User: The target is a DUF302 domain-containing protein from Sulfolobaceae.

Target sequence: MFNVKECKLGFNECVKTLIERIKSSGAEVFAIIDHSENARKVGLSLEPTIVIYFGNPSVGTLLMLHNRHVAYELPLRFLVWSENNVVKIGYRKPSEVGEEYDIRNKELLDKMDKFVEGLLSNL

Starting binder: MSLSEETVEELMEVIAEESGGDLEKARKNARFLRSLGMGDEETKELMIELMRPRLPPEVLREFVRELRAQ

This is the structural model for those sequences.
């Protein structure tokens, strides 16, 4: 299931805040895909739209050792986009992804859910 | 809500292999463990005991310091 939350900040501030929170948590930002910039490069217009890829390599490795197929869904991602001047954040809960791949560390997945939700707190 | 001892052991093995003798990796991983809420005192003590034979002393000290940070 895809979860969506409104962000009370402007688009650039929302993105900056998420990246700062990810880094201060000890997680890493692995990549950022800027879909609106990619669109602009080929002469198309898209309201601001990015995907932040983030996580912890060791936790990711542990999950993949249980089921290598989960690598297709990793690392964790935030989709951040602007739609009619409303900034939104989309994500999948780690526990939902883990259940789809029969990951057995339910308590770890629950902690990962709370970690992700904590990154979004008061936004 | 508490992790099983088996899960903690598996995770410490992977983190130790990734960190090796690298202070910055050990610090980042300990910080992330804290952010996950793996912080009740019993769980922290288990993590430290599992990491003791796996990390060089100076790296272990940084891991412990960061894991226990407020």
């Amino acid at each position: 299931m895809f979860n969506v939350k409104e962000c009370k900040l402007g688009f650039n501030e929302c993105v900056k805040t998420l990246i700062e929170r990810i880094k201060s948590s000890g997680a890493e930002v692995f990549a950022i895909i800027d879909h609106s910039e990619n669109a602009r490069k080929v002469g198309l217009s898209l309201e601001p739209t990015i995907v932040i890829y983030f996580g912890n390599p060791s936790v990711g490795t542990l999950l993949m050792l249980h089921n290598r197929h989960v690598a297709y869904e990793l690392p964790l991602r935030f989709l951040v986009w602007s739609e009619n001047n409303v900034v939104k954040i989309g994500y999948r809960k780690p526990s939902e992804v883990g259940e789809e791949y029969d990951i057995r560390n339910k308590e770890l997945l629950d902690k990962m859910d709370k970690f992700v939700e904590g990154l979004l707190s008061n936004l | 809500m508490s992790l099983s001892e088996e899960t903690v052991e598996e995770l410490m093995e992977v983190i130790a292999e990734e960190s090796g003798g690298d202070l910055e990796k050990a610090r980042k991983n300990a910080r992330f463990l804290r952010s996950l809420g793996m912080g009740d005192e019993e769980t922290k003590e288990l993590m430290i005991e599992l990491m003791r034979p796996r990390l060089p002393p100076e790296v272990l000290r940084e891991f412990v310091r960061e894991l226990r940070a407020q």

All structures and outcomes here are computed predictions, not experimental measurements.

The first mutant combines V14Y, E18D and F32L. In the binder's first helix, V14 touches target S58 and T61, and E18 hydrogen-bonds to S58. In its second, F32 lies against target G26, A27, N56, V59 and F115, with a backbone hydrogen bond to S25. What's the predicted effect on binding?

Advisor: Negative, and strongly so. The mutant has no reliable modelled pose. Leucine may leave the broad site around F32 underfilled, but the other edits could also be responsible. The starting design remains the baseline.

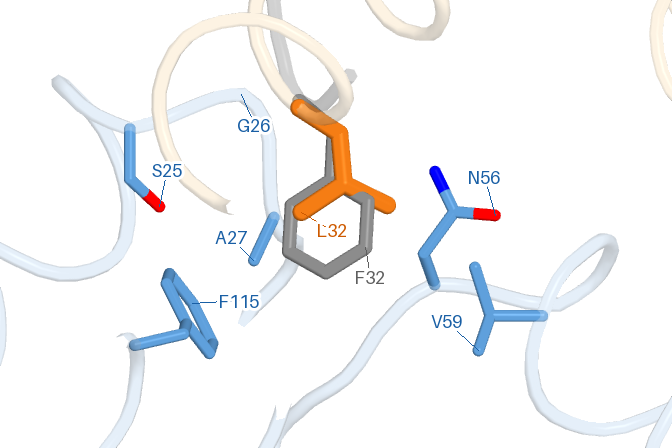
F32L beside target S25, G26, A27, N56, V59 and F115, with the old side chain gray, the new one orange and target residues blue. Throughout, dashed lines are the polar contacts of just the one model drawn; some don't hold up in repeat predictions, and the text doesn't count them.

User: Next come K28R, S35N and L60F. In the second helix, binder K28 forms a salt bridge with target E28, while S35 touches target S25 and F115 and hydrogen-bonds to the S25 backbone. L60, in the fourth helix, has no lasting target contact. Do these make the binder stickier?

Advisor: No, it is predicted to be about equally sticky, so the baseline stays. R28 keeps the salt bridge and reaches target G26. N35 keeps the hydrogen bond but loses F115, and F60 stays off the interface. Preserving the polar interactions may explain the tolerance.

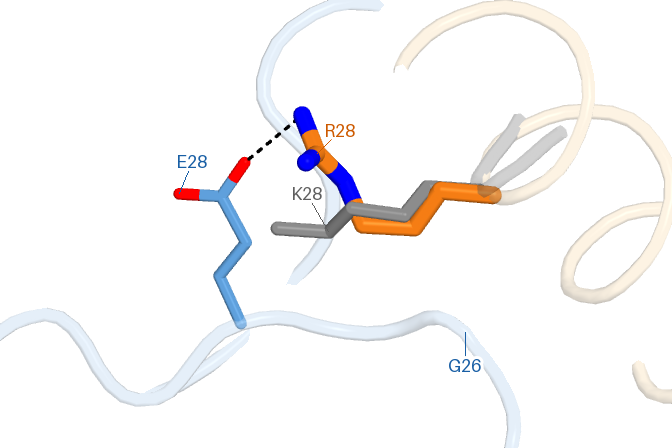
K28R with target G26 and E28.

User: True or false: K28Y alone, replacing the lysine paired with target E28, strengthens binding.

Advisor: False; predicted binding gets far weaker, and no dependable pose emerges. Tyrosine removes the positive charge and puts a rigid ring in place of a flexible chain, either of which could upset docking. The edit is dropped.

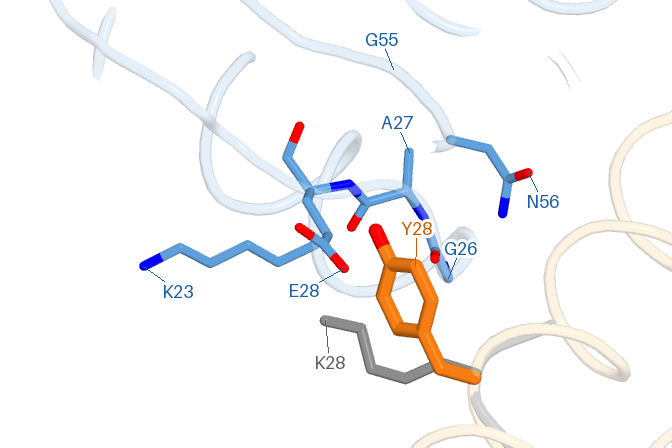
K28Y laid onto the baseline's pose, near target K23, G26, A27, E28, G55 and N56.

User: Does V14E, changing the valine against target S58 and T61, push affinity up or down?

Advisor: Down, in the prediction, so valine stays. E14 touches S58 and gains a backbone-mediated hydrogen bond with it, but loses T61. Binder K28 also sits less closely against target E28. The new bond may not repay the lost packing in this setting.

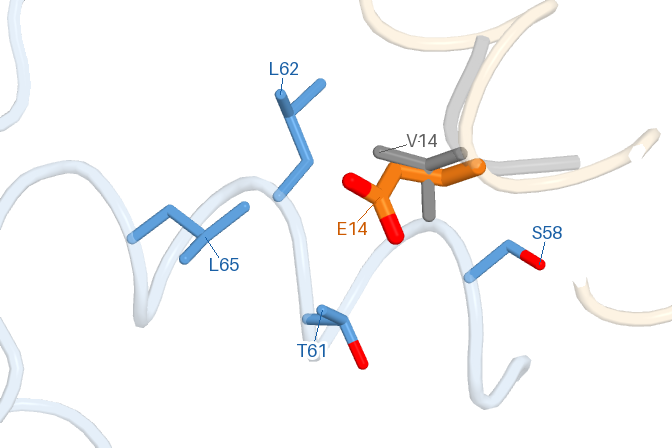
V14E with target S58, T61, L62 and L65.

User: Binder M38, in the loop after the second helix, rests against target K111. What's the effect of M38I?

Advisor: Positive, as modelled, and this becomes the baseline. I38 still meets K111, while binder L36 gains contact with K111, T7 reaches target L108, and E10 hydrogen-bonds to target N105. The stiffer, branched side chain may steady the loop against the lysine's hydrocarbon stem and help seat the binder.

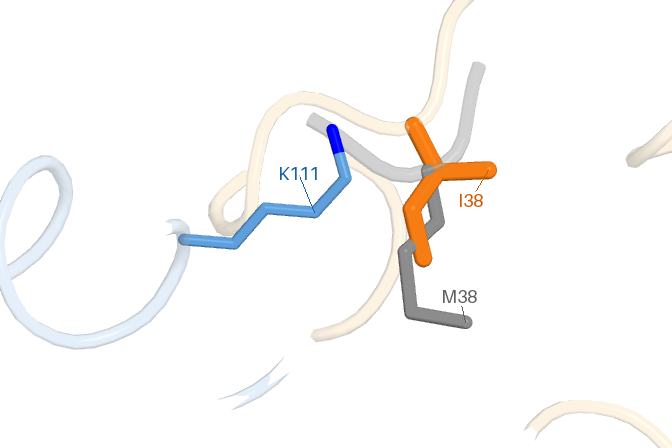
M38I with target K111.

User: Now E10T with V14Y. In the first helix, binder E10 touches target L62 and hydrogen-bonds to H66 and N105, while V14 meets S58 and T61. Is this stickier?

Advisor: No, it is predicted to be less sticky, and neither edit is kept. Y14 extends its contacts to target L62 and L65, but T10 retains only L62. Binder T7 loses target L108, and F32 loses V59. The missing hydrogen bonds or a shift caused by the bulky ring could explain the decline.

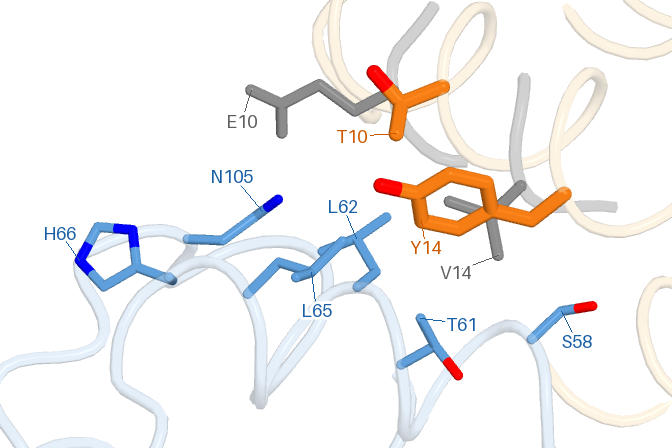
V14Y and E10T with target S58, T61, L62, L65, H66 and N105.

User: V14E returns, now on the baseline carrying I38, where the valine still touches target S58 and T61. True or false: it strengthens binding.

Advisor: False; predicted binding is essentially unchanged, and the baseline stands. E14 again trades T61 for a hydrogen bond with S58, but now also touches target L62. Binder I15 and E18 gain contacts around target P57 and S58. These may offset the loss, so glutamate's cost seems to depend on context.

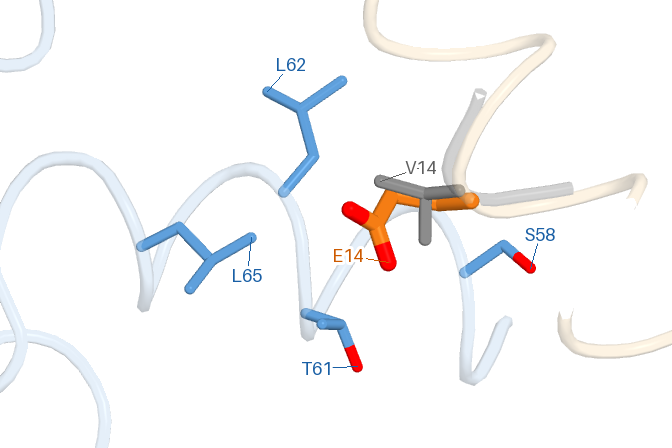
V14E on the I38 baseline, with target S58, T61, L62 and L65.

User: Binder M1, at the N-terminus, has a backbone hydrogen bond with target K111, and K28 pairs with target E28. Which way do M1S and K28R together move affinity?

Advisor: Up, by the prediction, and both join the baseline. S1 keeps the backbone bond and R28 the salt bridge, so the contacts don't explain the gain. K28R also appears in the earlier neutral mutant, and neither edit can be credited alone.

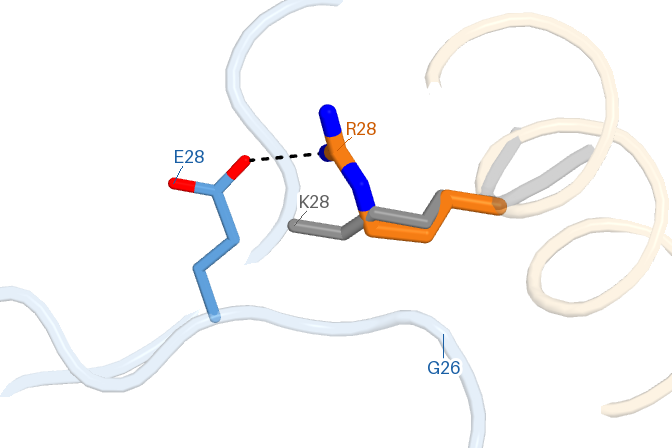
K28R alongside target G26 and E28.

User: What's the effect of S1A, N29Y and I38V? Binder S1 has that backbone bond, N29 in the second helix hydrogen-bonds to target N56, and I38 touches target K111.

Advisor: Strongly negative in the prediction, so the baseline holds. A1 keeps its bond, but Y29 merely leans against N56, and V38 no longer holds contact with K111. Binder E10 also loses its bond to target N105. Both the lost amide at 29 and the shorter side chain at 38 are plausible causes.

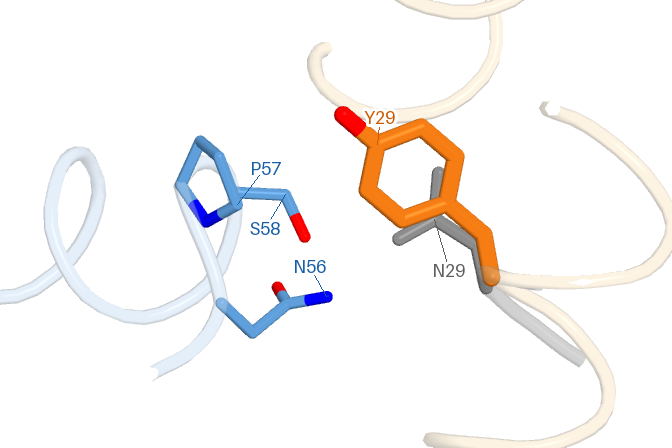
N29Y with target N56, P57 and S58.

User: Binder E5 sits in the first helix without a persistent target contact. Does E5R make the binder stickier?

Advisor: No, about equally sticky, as computed. R5 finds no partner either, which probably explains why reversing the charge matters so little. The baseline keeps E5.

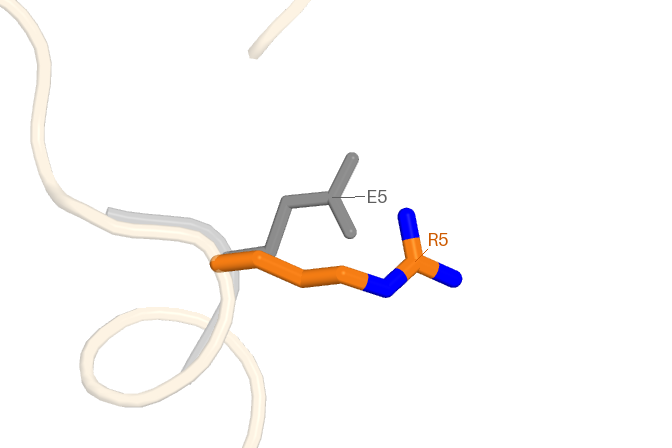
E5R, with no target residue near enough to draw.

User: Take T7S, E10D and E18W, all in the first helix. Binder T7 hydrogen-bonds to target N105 and touches L108. E10 meets target L62 and bonds to H66 and N105. E18 bonds to target S58 but lies near the like-charged E28. True or false: these edits strengthen binding.

Advisor: False; modelled binding gets much weaker, and all are dropped. S7 keeps N105 but loses L108, D10 only grazes L62, and W18 rests against target P57 without bonding to S58. The lost hydrogen bonds and packing seem to outweigh any relief from charge repulsion.

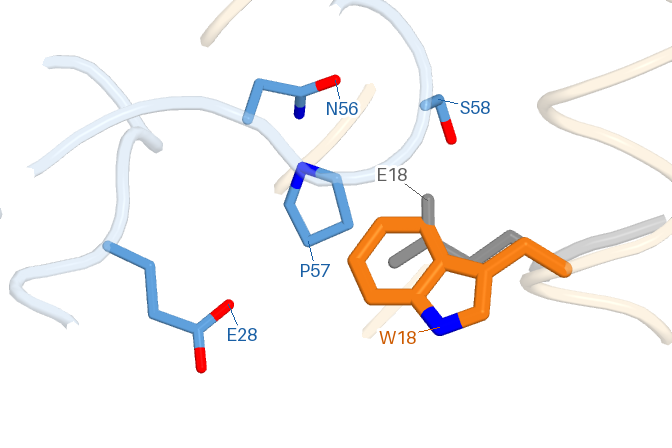
E18W with target E28, N56, P57 and S58.

User: Consider E18Q, R31A and L36K. Binder E18 bonds to target S58. In the second helix, R31 lies against target S25 and G26, and L36 against K111, M112 and F115. Up or down?

Advisor: Sharply down in predicted affinity, with no trustworthy pose, so the baseline is unchanged. Lysine at 36 would bring positive charge into a greasy patch beside target K111, and alanine would remove most of R31's surface. Those are possible reasons, but no edit is isolated.

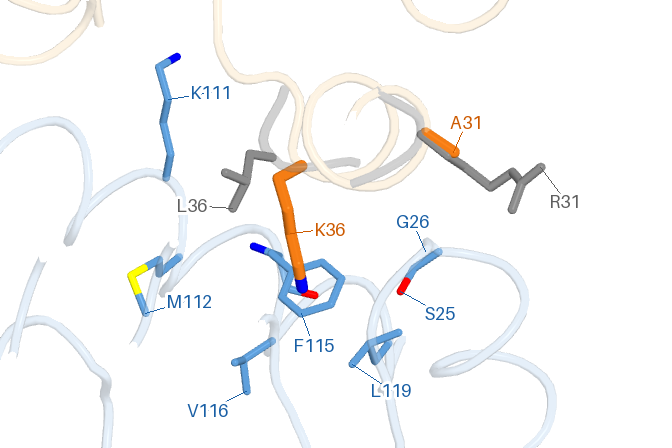
L36K and R31A laid onto the baseline's pose, near target S25, G26, K111, M112, F115, V116 and L119.

User: What's the effect of L3S with L36F? Binder L3, in the N-terminal loop, nestles against target E107, L108 and K111, while L36 meets K111, M112 and F115.

Advisor: Negative by a large predicted margin, and neither is kept. F36 retains its partners and adds target L108, but S3 only brushes E107. Binder S1, E10 and L11 also lose interactions with target K111, H66 and L62, respectively. Losing the leucine may loosen the N-terminal end, or the larger ring may displace it.

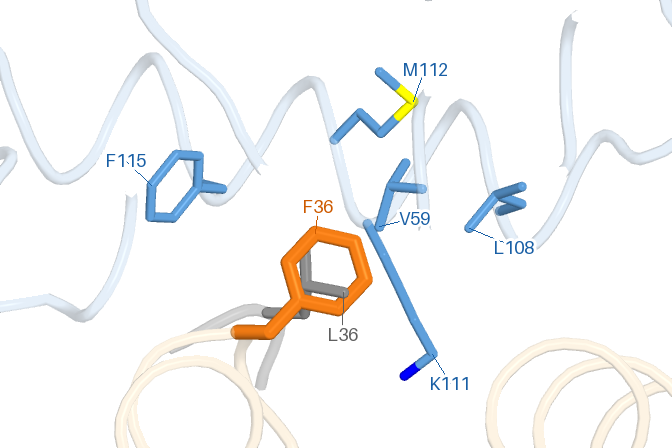
L36F with target V59, L108, K111, M112 and F115.

User: Binder V8, in the first helix, makes no consistent target contact. Is the V8I mutant stickier?

Advisor: No, the prediction is about level, and the baseline stays. I8 also remains clear of the target, so its extra carbon probably has little to offer. Binder S1 loses its bond to target K111 without evident cost.

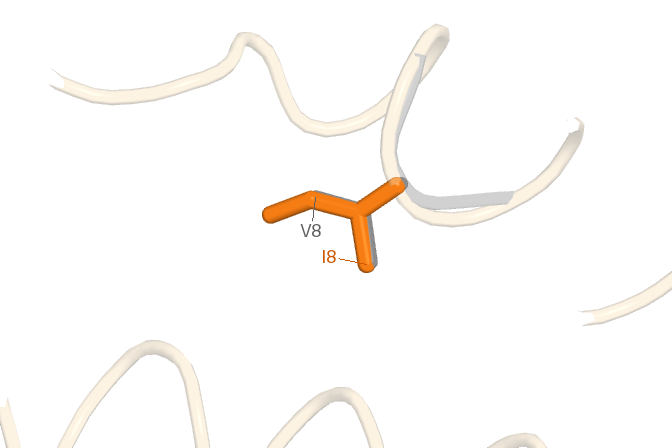
V8I, with no target residue within drawing range.

User: True or false: N29S, changing the asparagine that hydrogen-bonds to target N56, strengthens binding.

Advisor: False; binding is predicted to weaken, so asparagine stays. S29 hardly reaches N56, and binder T7 loses target L108. Serine appears too short to make the bond. Tyrosine also loses it, which suggests that both reach and geometry matter here.

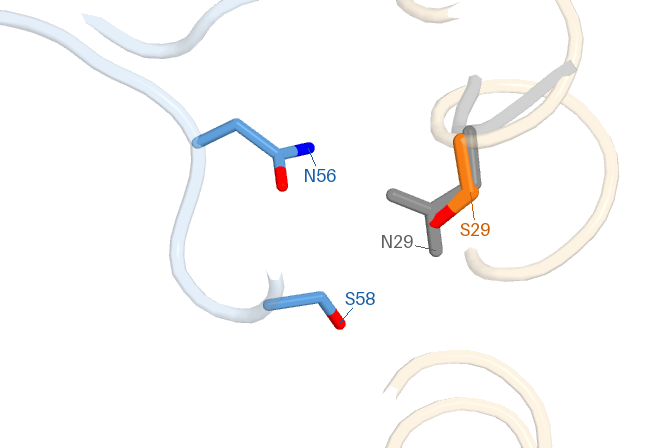
N29S with target N56 and S58.

User: How about E5R, V14I and G39V? Binder V14 touches target S58 and T61, while E5 and the loop residue G39 have no stable target contacts. Does affinity rise or fall?

Advisor: It is predicted to rise, making this the new baseline. I14 keeps S58 and T61 and adds target L62, while R5 and V39 stay off the interface. Binder L11 gains target S58 and G37 forms a backbone bond with K111, although E10 loses its hydrogen bonds and T7 loses L108. Snugger hydrophobic packing at 14 is a plausible cause. E5R is neutral alone, but V14I and G39V cannot be separated.

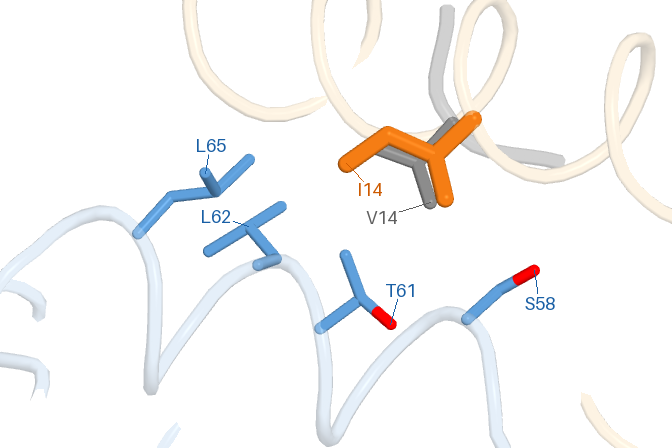
V14I with target S58, T61, L62 and L65.

User: Which design is best overall, and what does this target want from a binder?

Advisor: That last mutant, which carries M1S, E5R, V14I, K28R, M38I and G39V. It is predicted to bind far better than the start, with a confidently modelled interface.

Final binder: SSLSRETVEELMEIIAEESGGDLEKARRNARFLRSLGIVDEETKELMIELMRPRLPPEVLREFVRELRAQ

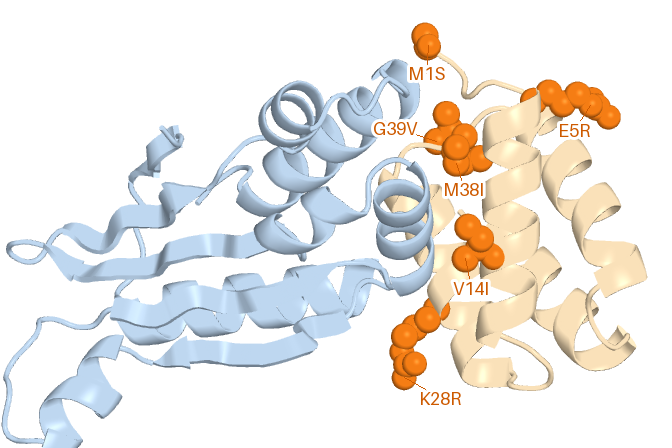
The final complex, with the target pale blue, the binder pale orange and side chains that differ from the start as orange spheres.

The predictions favor hydrophobic side chains of well-matched size. Binder L11 and I14 cover the target helix around S58 and L62, and aromatic F32 spans target G26, A27, N56, V59 and F115. Binder L3, L36 and I38 gather around target K111, with isoleucine preferred over methionine at 38.

Among polar residues, they favor binder N29 for its bond to target N56. The best design also keeps T7 bonded to target N105, E18 to S58, and S35 to the S25 backbone, with R31 alongside. Lysine or arginine at binder 28 fares far better than tyrosine, although the salt bridge is not among the final contacts.

They argue against shortening N29 and, less certainly because the edits come in groups, against shrinking L3, E10, F32 or I38, or placing charge or bulk at 36. Extra contacts from large rings do not assure a predicted gain, and lone edits at binder 5 and 8, off the interface, change little.